Engineer: The target is cytidine deaminase from Imperialibacter.

Target sequence: MLSIEYVYMRRTGKVEIDYTIVSLKELSKEEAALMESALQARFTAHAPYSNFQVGAAALLADGTVVVGSNQENRSFPAGLCAERVCLYHASSNYPDTPIEMLAVVAFPAKLAVAEPAHPCGGCRQVMMEMQHKQRRPFKLLLLYPNEEVLVLEKASDLMPFPFESEI

Starting minibinder sequence: DPDYEEILELFLDRLRRKFADDPEQLRKAMRFLRRNFRKFRRKYPDADYDTLYDRAQDLYFLAILQFYLLPDGNPDQDFV

In silico complex, binder last:
Amino acid sequence: MLSIEYVYMRRTGKVEIDYTIVSLKELSKEEAALMESALQARFTAHAPYSNFQVGAAALLADGTVVVGSNQENRSFPAGLCAERVCLYHASSNYPDTPIEMLAVVAFPAKLAVAEPAHPCGGCRQVMMEMQHKQRRPFKLLLLYPNEEVLVLEKASDLMPFPFESEI
Amino acid sequence: DPDYEEILELFLDRLRRKFADDPEQLRKAMRFLRRNFRKFRRKYPDADYDTLYDRAQDLYFLAILQFYLLPDGNPDQDFV
């Protein structure tokens, strides 16, 4: 008798991710205020190598807003994306206050013609770590150049198979 | 400065369409955009077309957020 486990070695599954795309005008007042902070944060980016300015803003559970912008380095691995600047600032300065929402503005170069810029894999993993540390998800808002906003109720939905090993 | 004037008018026209039903907020949004885009051009006189466009786009979205969605915004606020 071949073992029952051998018969079941091939398994399939699906991961479904709920998302919403809204126009900028459909944001709530709280969402719009955070998006304004993220957009304003782009003005402090240090991006001489890419000319690609990104801003991020995090809303914490007590109403605190923390911002970040991308900080490039000629040694590229030493740079930080806006999301990581923002999230690490929140974590280090407000370690006991959960993040409720993150807004990101990453406008691609004009020649990319409204191609959305989504968080890189490293930034997705930092979002996963923050949700794990605080024991609850946070919402993600991504502003597109065409005046649309991608809404994910859980930032972890950007990474359906995350690195989650308990260490 | 023909690139500056072209880009400015492009985004002012977008504001006029967005605020068609609210002349008071349109006035504030246009004042905000003109003021901050002029300040940017003075600070970066050698900025190329794409740089000017990207900054004007940022100011346009800020104007939408401040005067259309959160209509207690300050048209004299500096962003440049």
């Amino acid at each position: 008798m071949l073992s029952i486990e051998y018969v079941y070695m091939r398994r399939t599954g699906k991961v479904e991710i709920d998302y919403t795309i809204v126009s900028l005008k459909e944001l709530s007042k709280e969402e719009a205020a955070l998006m304004e902070s993220a957009l304003q944060a782009r003005f402090t980016a240090h991006a001489p190598y890419s000319n690609f300015q990104v801003g991020a803003a995090a809303l914490l559970a007590d109403g605190t807003v923390v911002v970040g912008s991308n900080q490039e380095n000629r040694s590229f691995p030493a740079g930080l994306c806006a999301e990581r600047v923002c999230l690490y600032h929140a974590s280090s300065n407000y370690p006991d206050t959960p993040i409720e929402m993150l807004a990101v503005v990453a406008f691609p170069a004009k020649l990319a013609v409204a191609e959305p810029a989504h968080p890189c894999g490293g930034c997705r993993q930092v979002m996963m770590e923050m949700q794990h540390k605080q024991r609850r998800p946070f919402k993600l808002l991504l502003l597109y150049p065409n005046e649309e906003v991608l809404v994910l109720e859980k930032a972890s939905d950007l990474m359906p198979f995350p690195f989650e090993s308990e260490i | 400065d023909p690139d500056y004037e072209e880009i400015l008018e492009l985004f002012l026209d977008r504001l006029r369409r967005k605020f068609a039903d609210d002349p008071e907020q349109l006035r504030k949004a246009m004042r905000f955009l003109r003021r901050n885009f002029r300040k940017f051009r003075r600070k970066y006189p050698d900025a190329d077309y794409d740089t000017l466009y990207d900054r004007a786009q940022d100011l346009y979205f800020l104007a939408i957020l401040q005067f259309y969605l959160l209509p207690d915004g300050n048209p004299d606020q500096d962003f440049v």

Analyst: Every structure and change in binding described here is a computed prediction, not a measurement.

Engineer: The first trial is K18H/L69R. What do those mutations do?

Analyst: Binder K18, in helix 1, forms a salt bridge with target E147, while L69, in helix 3, rests against target L24, K25 and A32. Predicted binding is about the same, so the starting design remains the incumbent. H18 hydrogen-bonds to E147, and R69 keeps A32 while bonding to the backbone of target L27. The new interactions may simply offset the old.

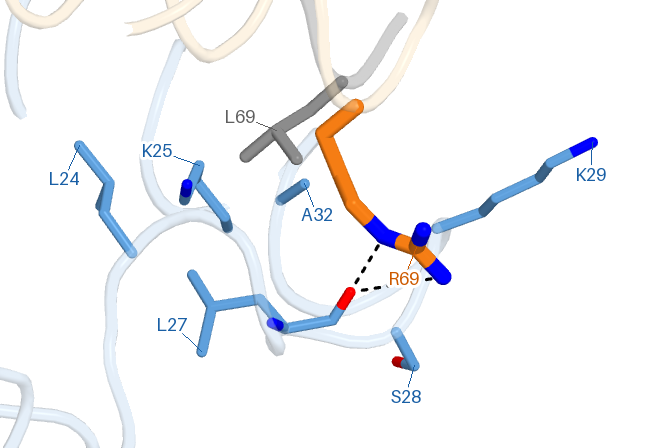
L69R beside target L24, K25, L27, S28, K29 and A32, with the old side chain gray, the new one orange and target residues blue. Each close-up shows one of several predicted models, with close polar atoms joined by dashes; the description keeps to bonds found in a majority of the models.

Engineer: What about P71D?

Analyst: P71 sits in a binder loop, with no lasting target contact. The mutation strengthens predicted binding and is carried forward. D71 has no steady partner either, and binder F61 loses touch with target L39, so the contacts don't explain the gain.

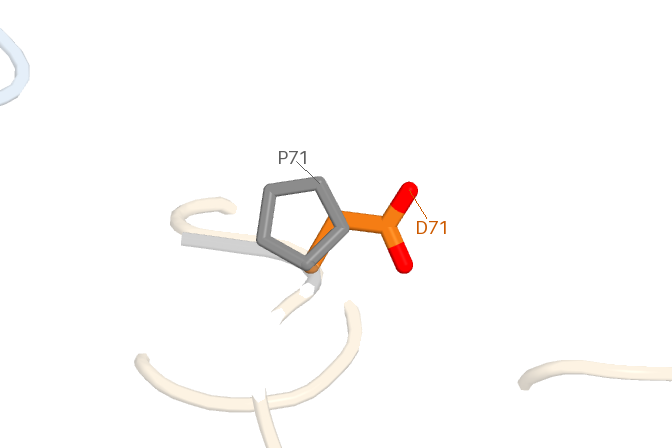
P71D, with no target residue near enough to draw.

Engineer: How does R55P/D58L/L65M compare with that incumbent?

Analyst: All three lie in binder helix 3. R55 and D58 touch target F43, D58 also pairs with target R42, and L65 nestles among target L24, A32, M35 and E36. Predicted binding is far weaker, and the set is dropped. The binder cannot be placed reliably, so its new contacts are unknown. Proline may disrupt the helix, and leucine cannot form the salt bridge, but neither effect is isolated.

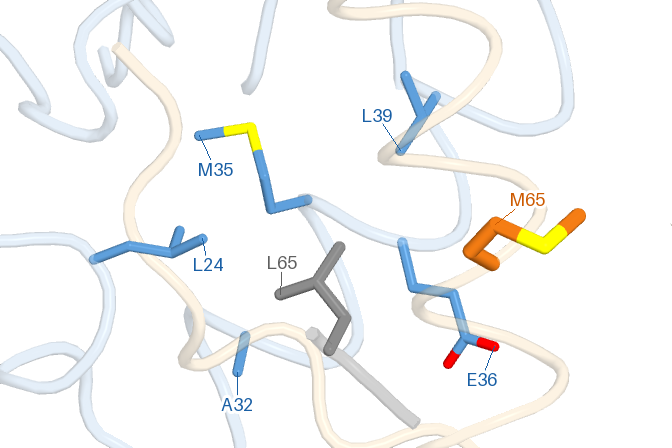
L65M laid onto the earlier design's pose, beside target L24, A32, M35, E36 and L39.

Engineer: And D58V/F61R/L65F?

Analyst: Binder D58 and L65 start with those same contacts, and F61, between them, lies against target L24, F107, L143, P145 and E147. The incumbent stays, as predicted binding falls sharply. V58 touches target L39 and F43 but has no salt bridge, and F65 trades L24 for L39. R61 keeps F107 and bonds to the P145 backbone, while binder R14 and Y60 lose E147. Putting a charge in a largely hydrophobic patch probably contributes to the loss.

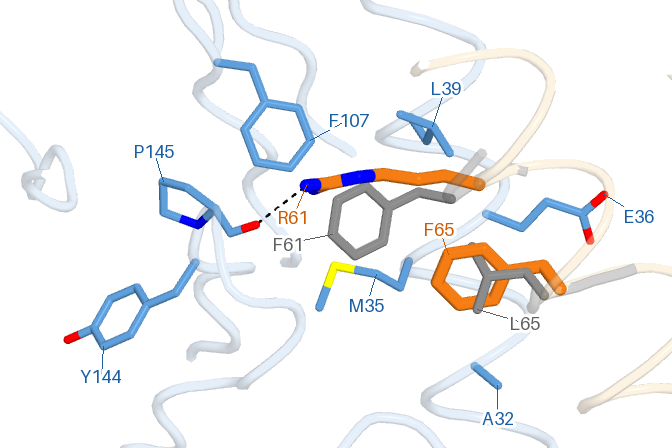
F61R/L65F among target A32, M35, E36, L39, F107, Y144 and P145.

Engineer: D58E keeps the charge and adds a carbon. What happens?

Analyst: Binder D58 pairs with target R42 and leans on F43. With glutamate, predicted binding is weaker, so aspartate stays. E58 preserves the salt bridge but loses F43. Elsewhere, binder Q57 shifts from target F107 to the P145 backbone, and binder R14 loses target E147. This suggests that side-chain length matters here, beyond charge.

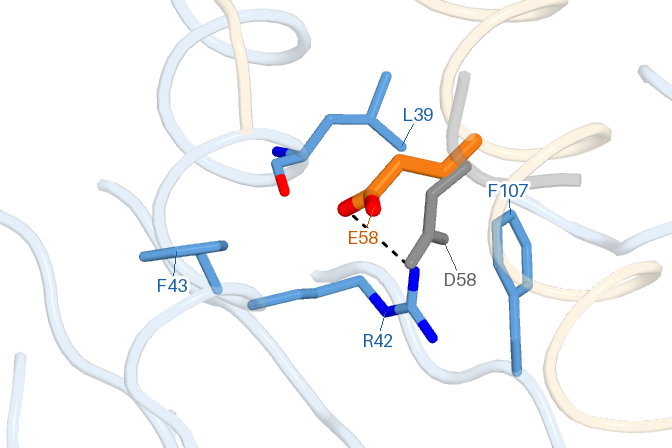
D58E near target L39, R42, F43 and F107.

Engineer: What does Q66K do?

Analyst: Q66, in binder helix 3, hydrogen-bonds to target E36. Predicted binding hardly moves, and the mutation is not kept. K66 lies along E36 and forms a salt bridge, which may be worth little more than the hydrogen bond once the charges shed water.

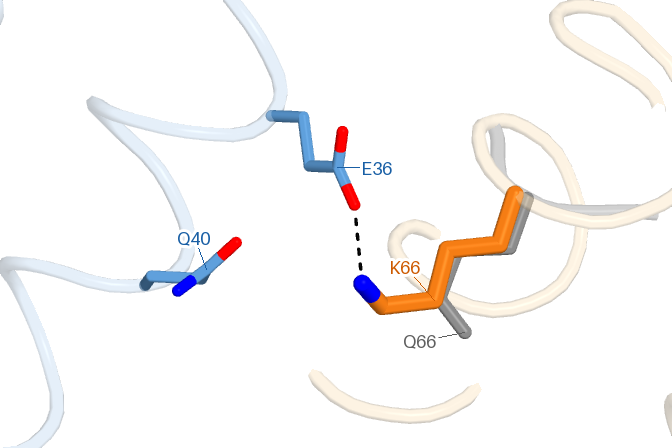
Q66K beside target E36 and Q40.

Engineer: And D58S, which removes a charge?

Analyst: It replaces the binder aspartate that meets target R42 and F43. Predicted binding is essentially unchanged, so the incumbent keeps D58. S58 hydrogen-bonds to R42 and still touches F43. A short polar residue that reaches both seems sufficient, charged or not.

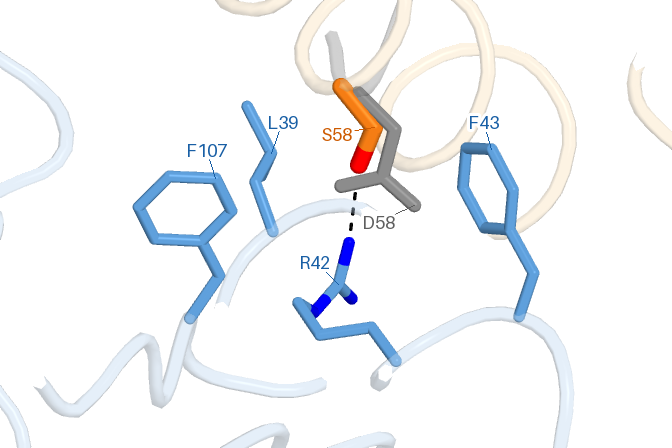
D58S near target L39, R42, F43 and F107.

Engineer: How does Q57R/L69I fare?

Analyst: In binder helix 3, Q57 touches target F107, and L69 meets target L24, K25 and A32. Predicted binding is stronger, making this the incumbent. R57 keeps F107 and bonds to the backbone of target P108, despite nearing the like charge of target R42. I69 keeps L24 and K25, and binder F61 regains target L39. The backbone bond may help, but neither mutation can be credited alone.

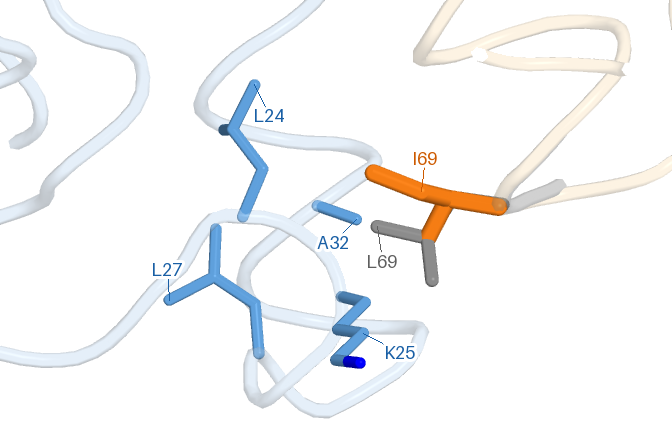
L69I beside target L24, K25, L27 and A32.

Engineer: What about L62F/Q66K?

Analyst: L62, also in binder helix 3, sits against target L39 and F43, while Q66 touches and bonds to target E36. The pair weakens predicted binding and is set aside. K66 forms its salt bridge, but F62 trades F43 for E36. Binder R55 also loses F43, and binder Y53 loses target L111. Since Q66K was neutral earlier, the bulkier ring is the likelier cause.

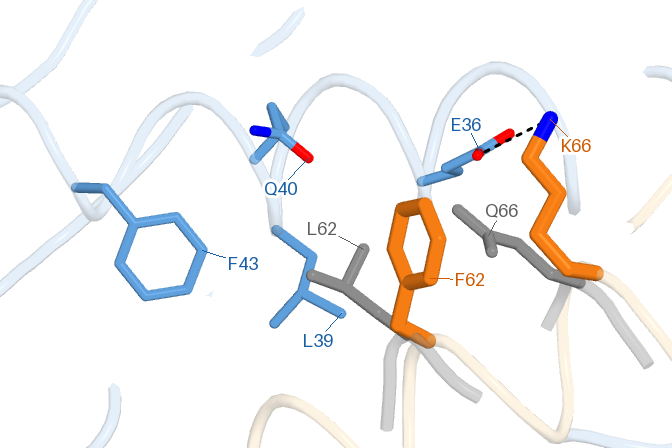
L62F/Q66K with target E36, L39, Q40 and F43.

Engineer: And D54Y?

Analyst: D54, earlier in that binder helix, forms a salt bridge with target R42. Predicted binding comes out weaker, so D54 stays. Y54 touches target A109 and hydrogen-bonds to the backbone there and at K110, but the salt bridge is gone, as is binder R57's bond to target P108. The acid may be useful for offsetting the neighboring positive charges of R42 and R57.

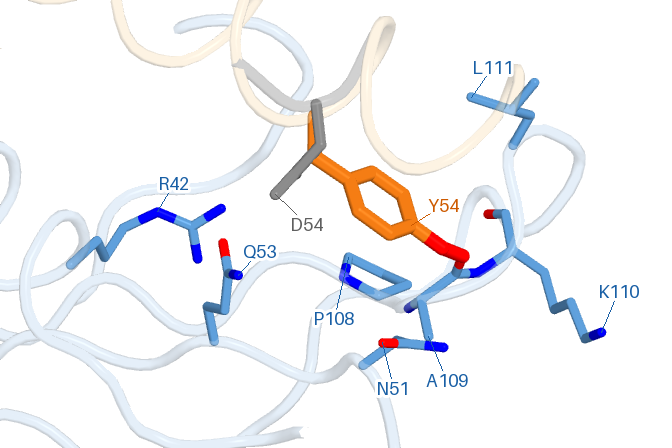
D54Y among target R42, N51, Q53, P108, A109, K110 and L111.

Engineer: What comes of D58S/L62F?

Analyst: Binder D58 engages target R42 and F43, and L62 touches target L39 and F43. This trial gives weaker predicted binding, and the incumbent holds. S58 keeps both partners, but F62 leaves its pair for target E36 and Q40. Binder R55 loses F43, and binder loop residue F79 loses Q40. Poorer coverage of F43 is a plausible reason.

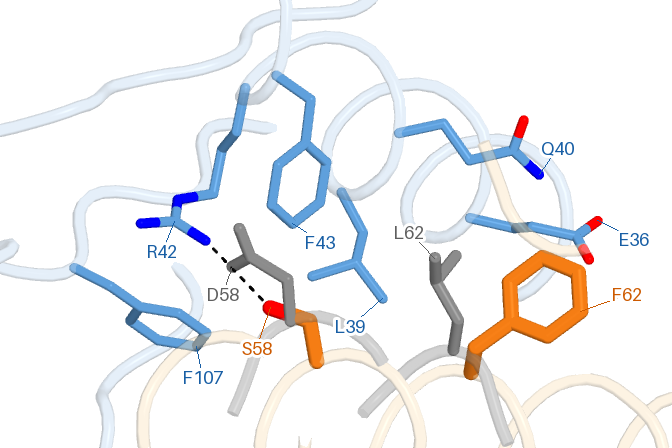
D58S/L62F with target E36, L39, Q40, R42, F43 and F107.

Engineer: And L62F by itself?

Analyst: The binder leucine again starts against target L39 and F43. Predicted binding is much weaker, so the mutation is not adopted. F62 keeps L39 but exchanges F43 for target E36. In this background the ring appears to fit the hydrophobic surface less well, though the contacts don't explain why the loss exceeds that of either double mutation.

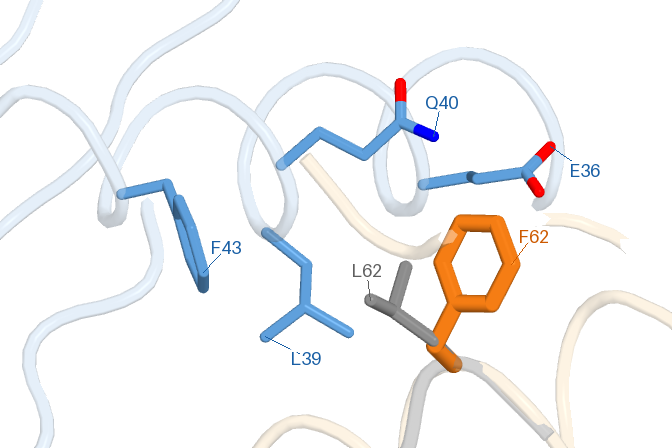
L62F beside target E36, L39, Q40 and F43.

Engineer: What about R55Y/D58S/L62F?

Analyst: All three binder residues touch target F43, with D58 also meeting target R42, and L62 target L39. Predicted binding is stronger, and all three mutations join the incumbent. Y55 lies against F43, S58 touches L39 and F43 while bonding to R42, and F62 meets target E36 and Q40. Binder D50 gains target L111, and binder I64 gains target K25. Because D58S/L62F fared worse, R55Y makes the difference in this combination, perhaps by holding F43 where arginine lets go. Its effect alone is unknown.

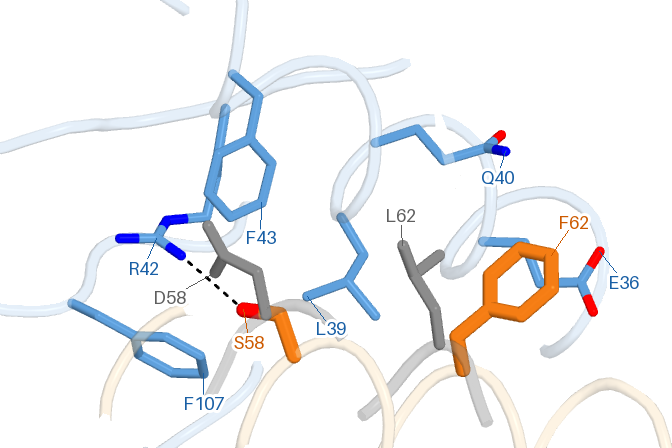
D58S/L62F within the triple mutant, near target E36, L39, Q40, R42, F43 and F107.

Engineer: How does D50M/S58L do from there?

Analyst: D50, early in binder helix 3, touches target L111, and S58 has the contacts just described. There is a large drop in predicted binding, and neither is kept. M50 reaches target K110 and L111, while L58 presses against target R42, F43 and F107 without the hydrogen bond. Bulk and lost polarity at 58 would fit the earlier trials, but D50M may share the blame.

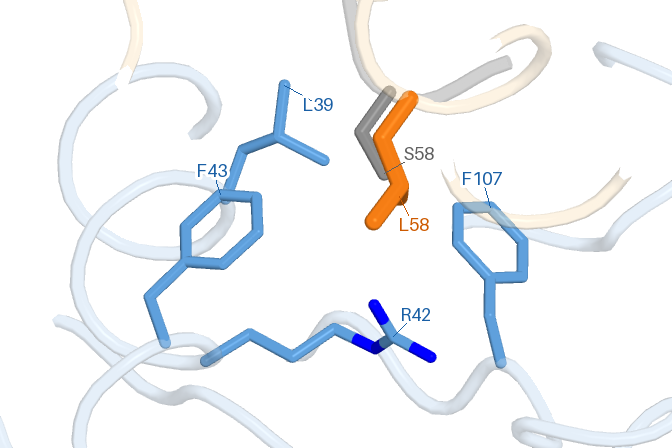
S58L near target L39, R42, F43 and F107.

Engineer: And F61N/Y68Q?

Analyst: Binder F61 spans target L24, F107, L143, P145 and E147, and Y68, further along the helix, rests on target K25. Predicted binding weakens, leaving the incumbent in place. N61 touches target L24, L39 and L143 but loses the rest, and Q68 only grazes K25. The smaller polar side chains probably bury less nonpolar surface than the rings.

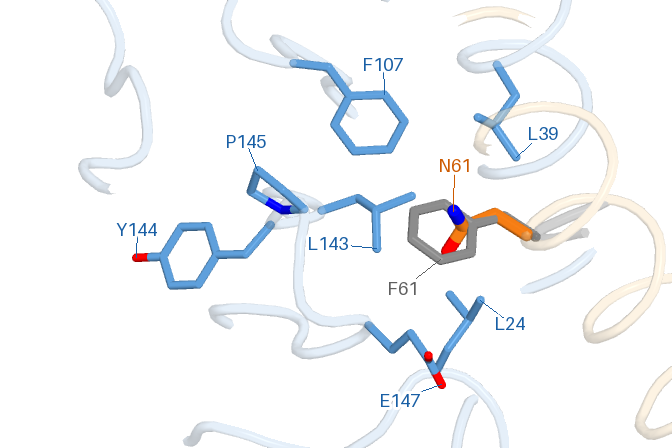
F61N among target L24, L39, F107, L143, Y144, P145 and E147.

Engineer: What does D50N/F61I/F79R give?

Analyst: Binder D50 touches target L111, F61 fills the same patch, and F79 lies across target L39, Q40 and F43. The result is weaker predicted binding, so the set is dropped. N50 keeps L111, and I61 gains L39 but loses target P145 and E147. R79 forms a salt bridge with target E36 and bonds to Q40, giving up L39 and F43. Losing either aromatic ring could account for it.

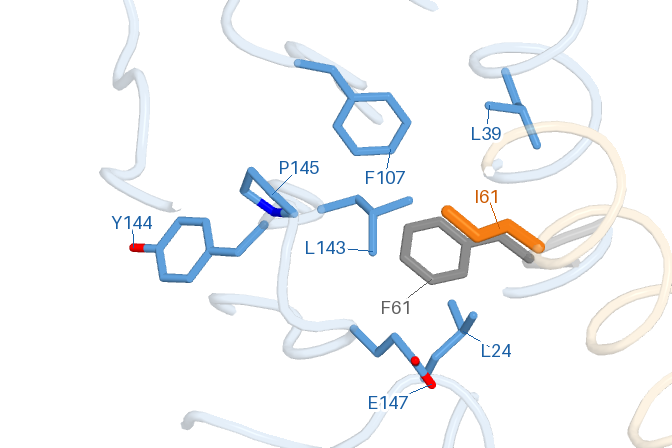
F61I among target L24, L39, F107, L143, Y144, P145 and E147.

Engineer: Which design is best overall?

Analyst: The one carrying R55Y/Q57R/D58S/L62F/L69I/P71D. Its predicted binding is far stronger than the starting design's, and its interface is modelled with confidence.

Final sequence: DPDYEEILELFLDRLRRKFADDPEQLRKAMRFLRRNFRKFRRKYPDADYDTLYDYARSLYFFAILQFYILDDGNPDQDFV

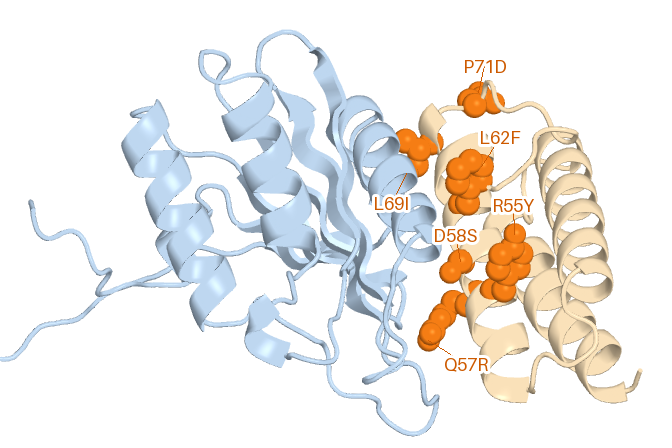
The final complex, with the target pale blue, the binder pale orange and side chains that differ from the start as orange spheres.

Engineer: So what does this target want from a binder?

Analyst: The predictions favor a helix with a largely hydrophobic face. Binder position 61 suits an aromatic ring against target L24, F107, L143 and P145, while binder L65, Y68, I69 and L70 cover the target stretch from L24 to E36. Around target F43, they favor rings at binder 55 and 79. Much of this rests on combined mutations or on contacts alone.

Target R42 appears to prefer polar partners: an acid at binder 54 and a short residue, aspartate or serine, at 58. Binder 66 accepts glutamine or lysine opposite target E36.

The predictions argue against longer or hydrophobic residues at binder 58, replacing the ring at 61, and probably proline within the helix. Phenylalanine at 62 is favored only alongside Y55 and S58, so positions that share target F43 are best judged together.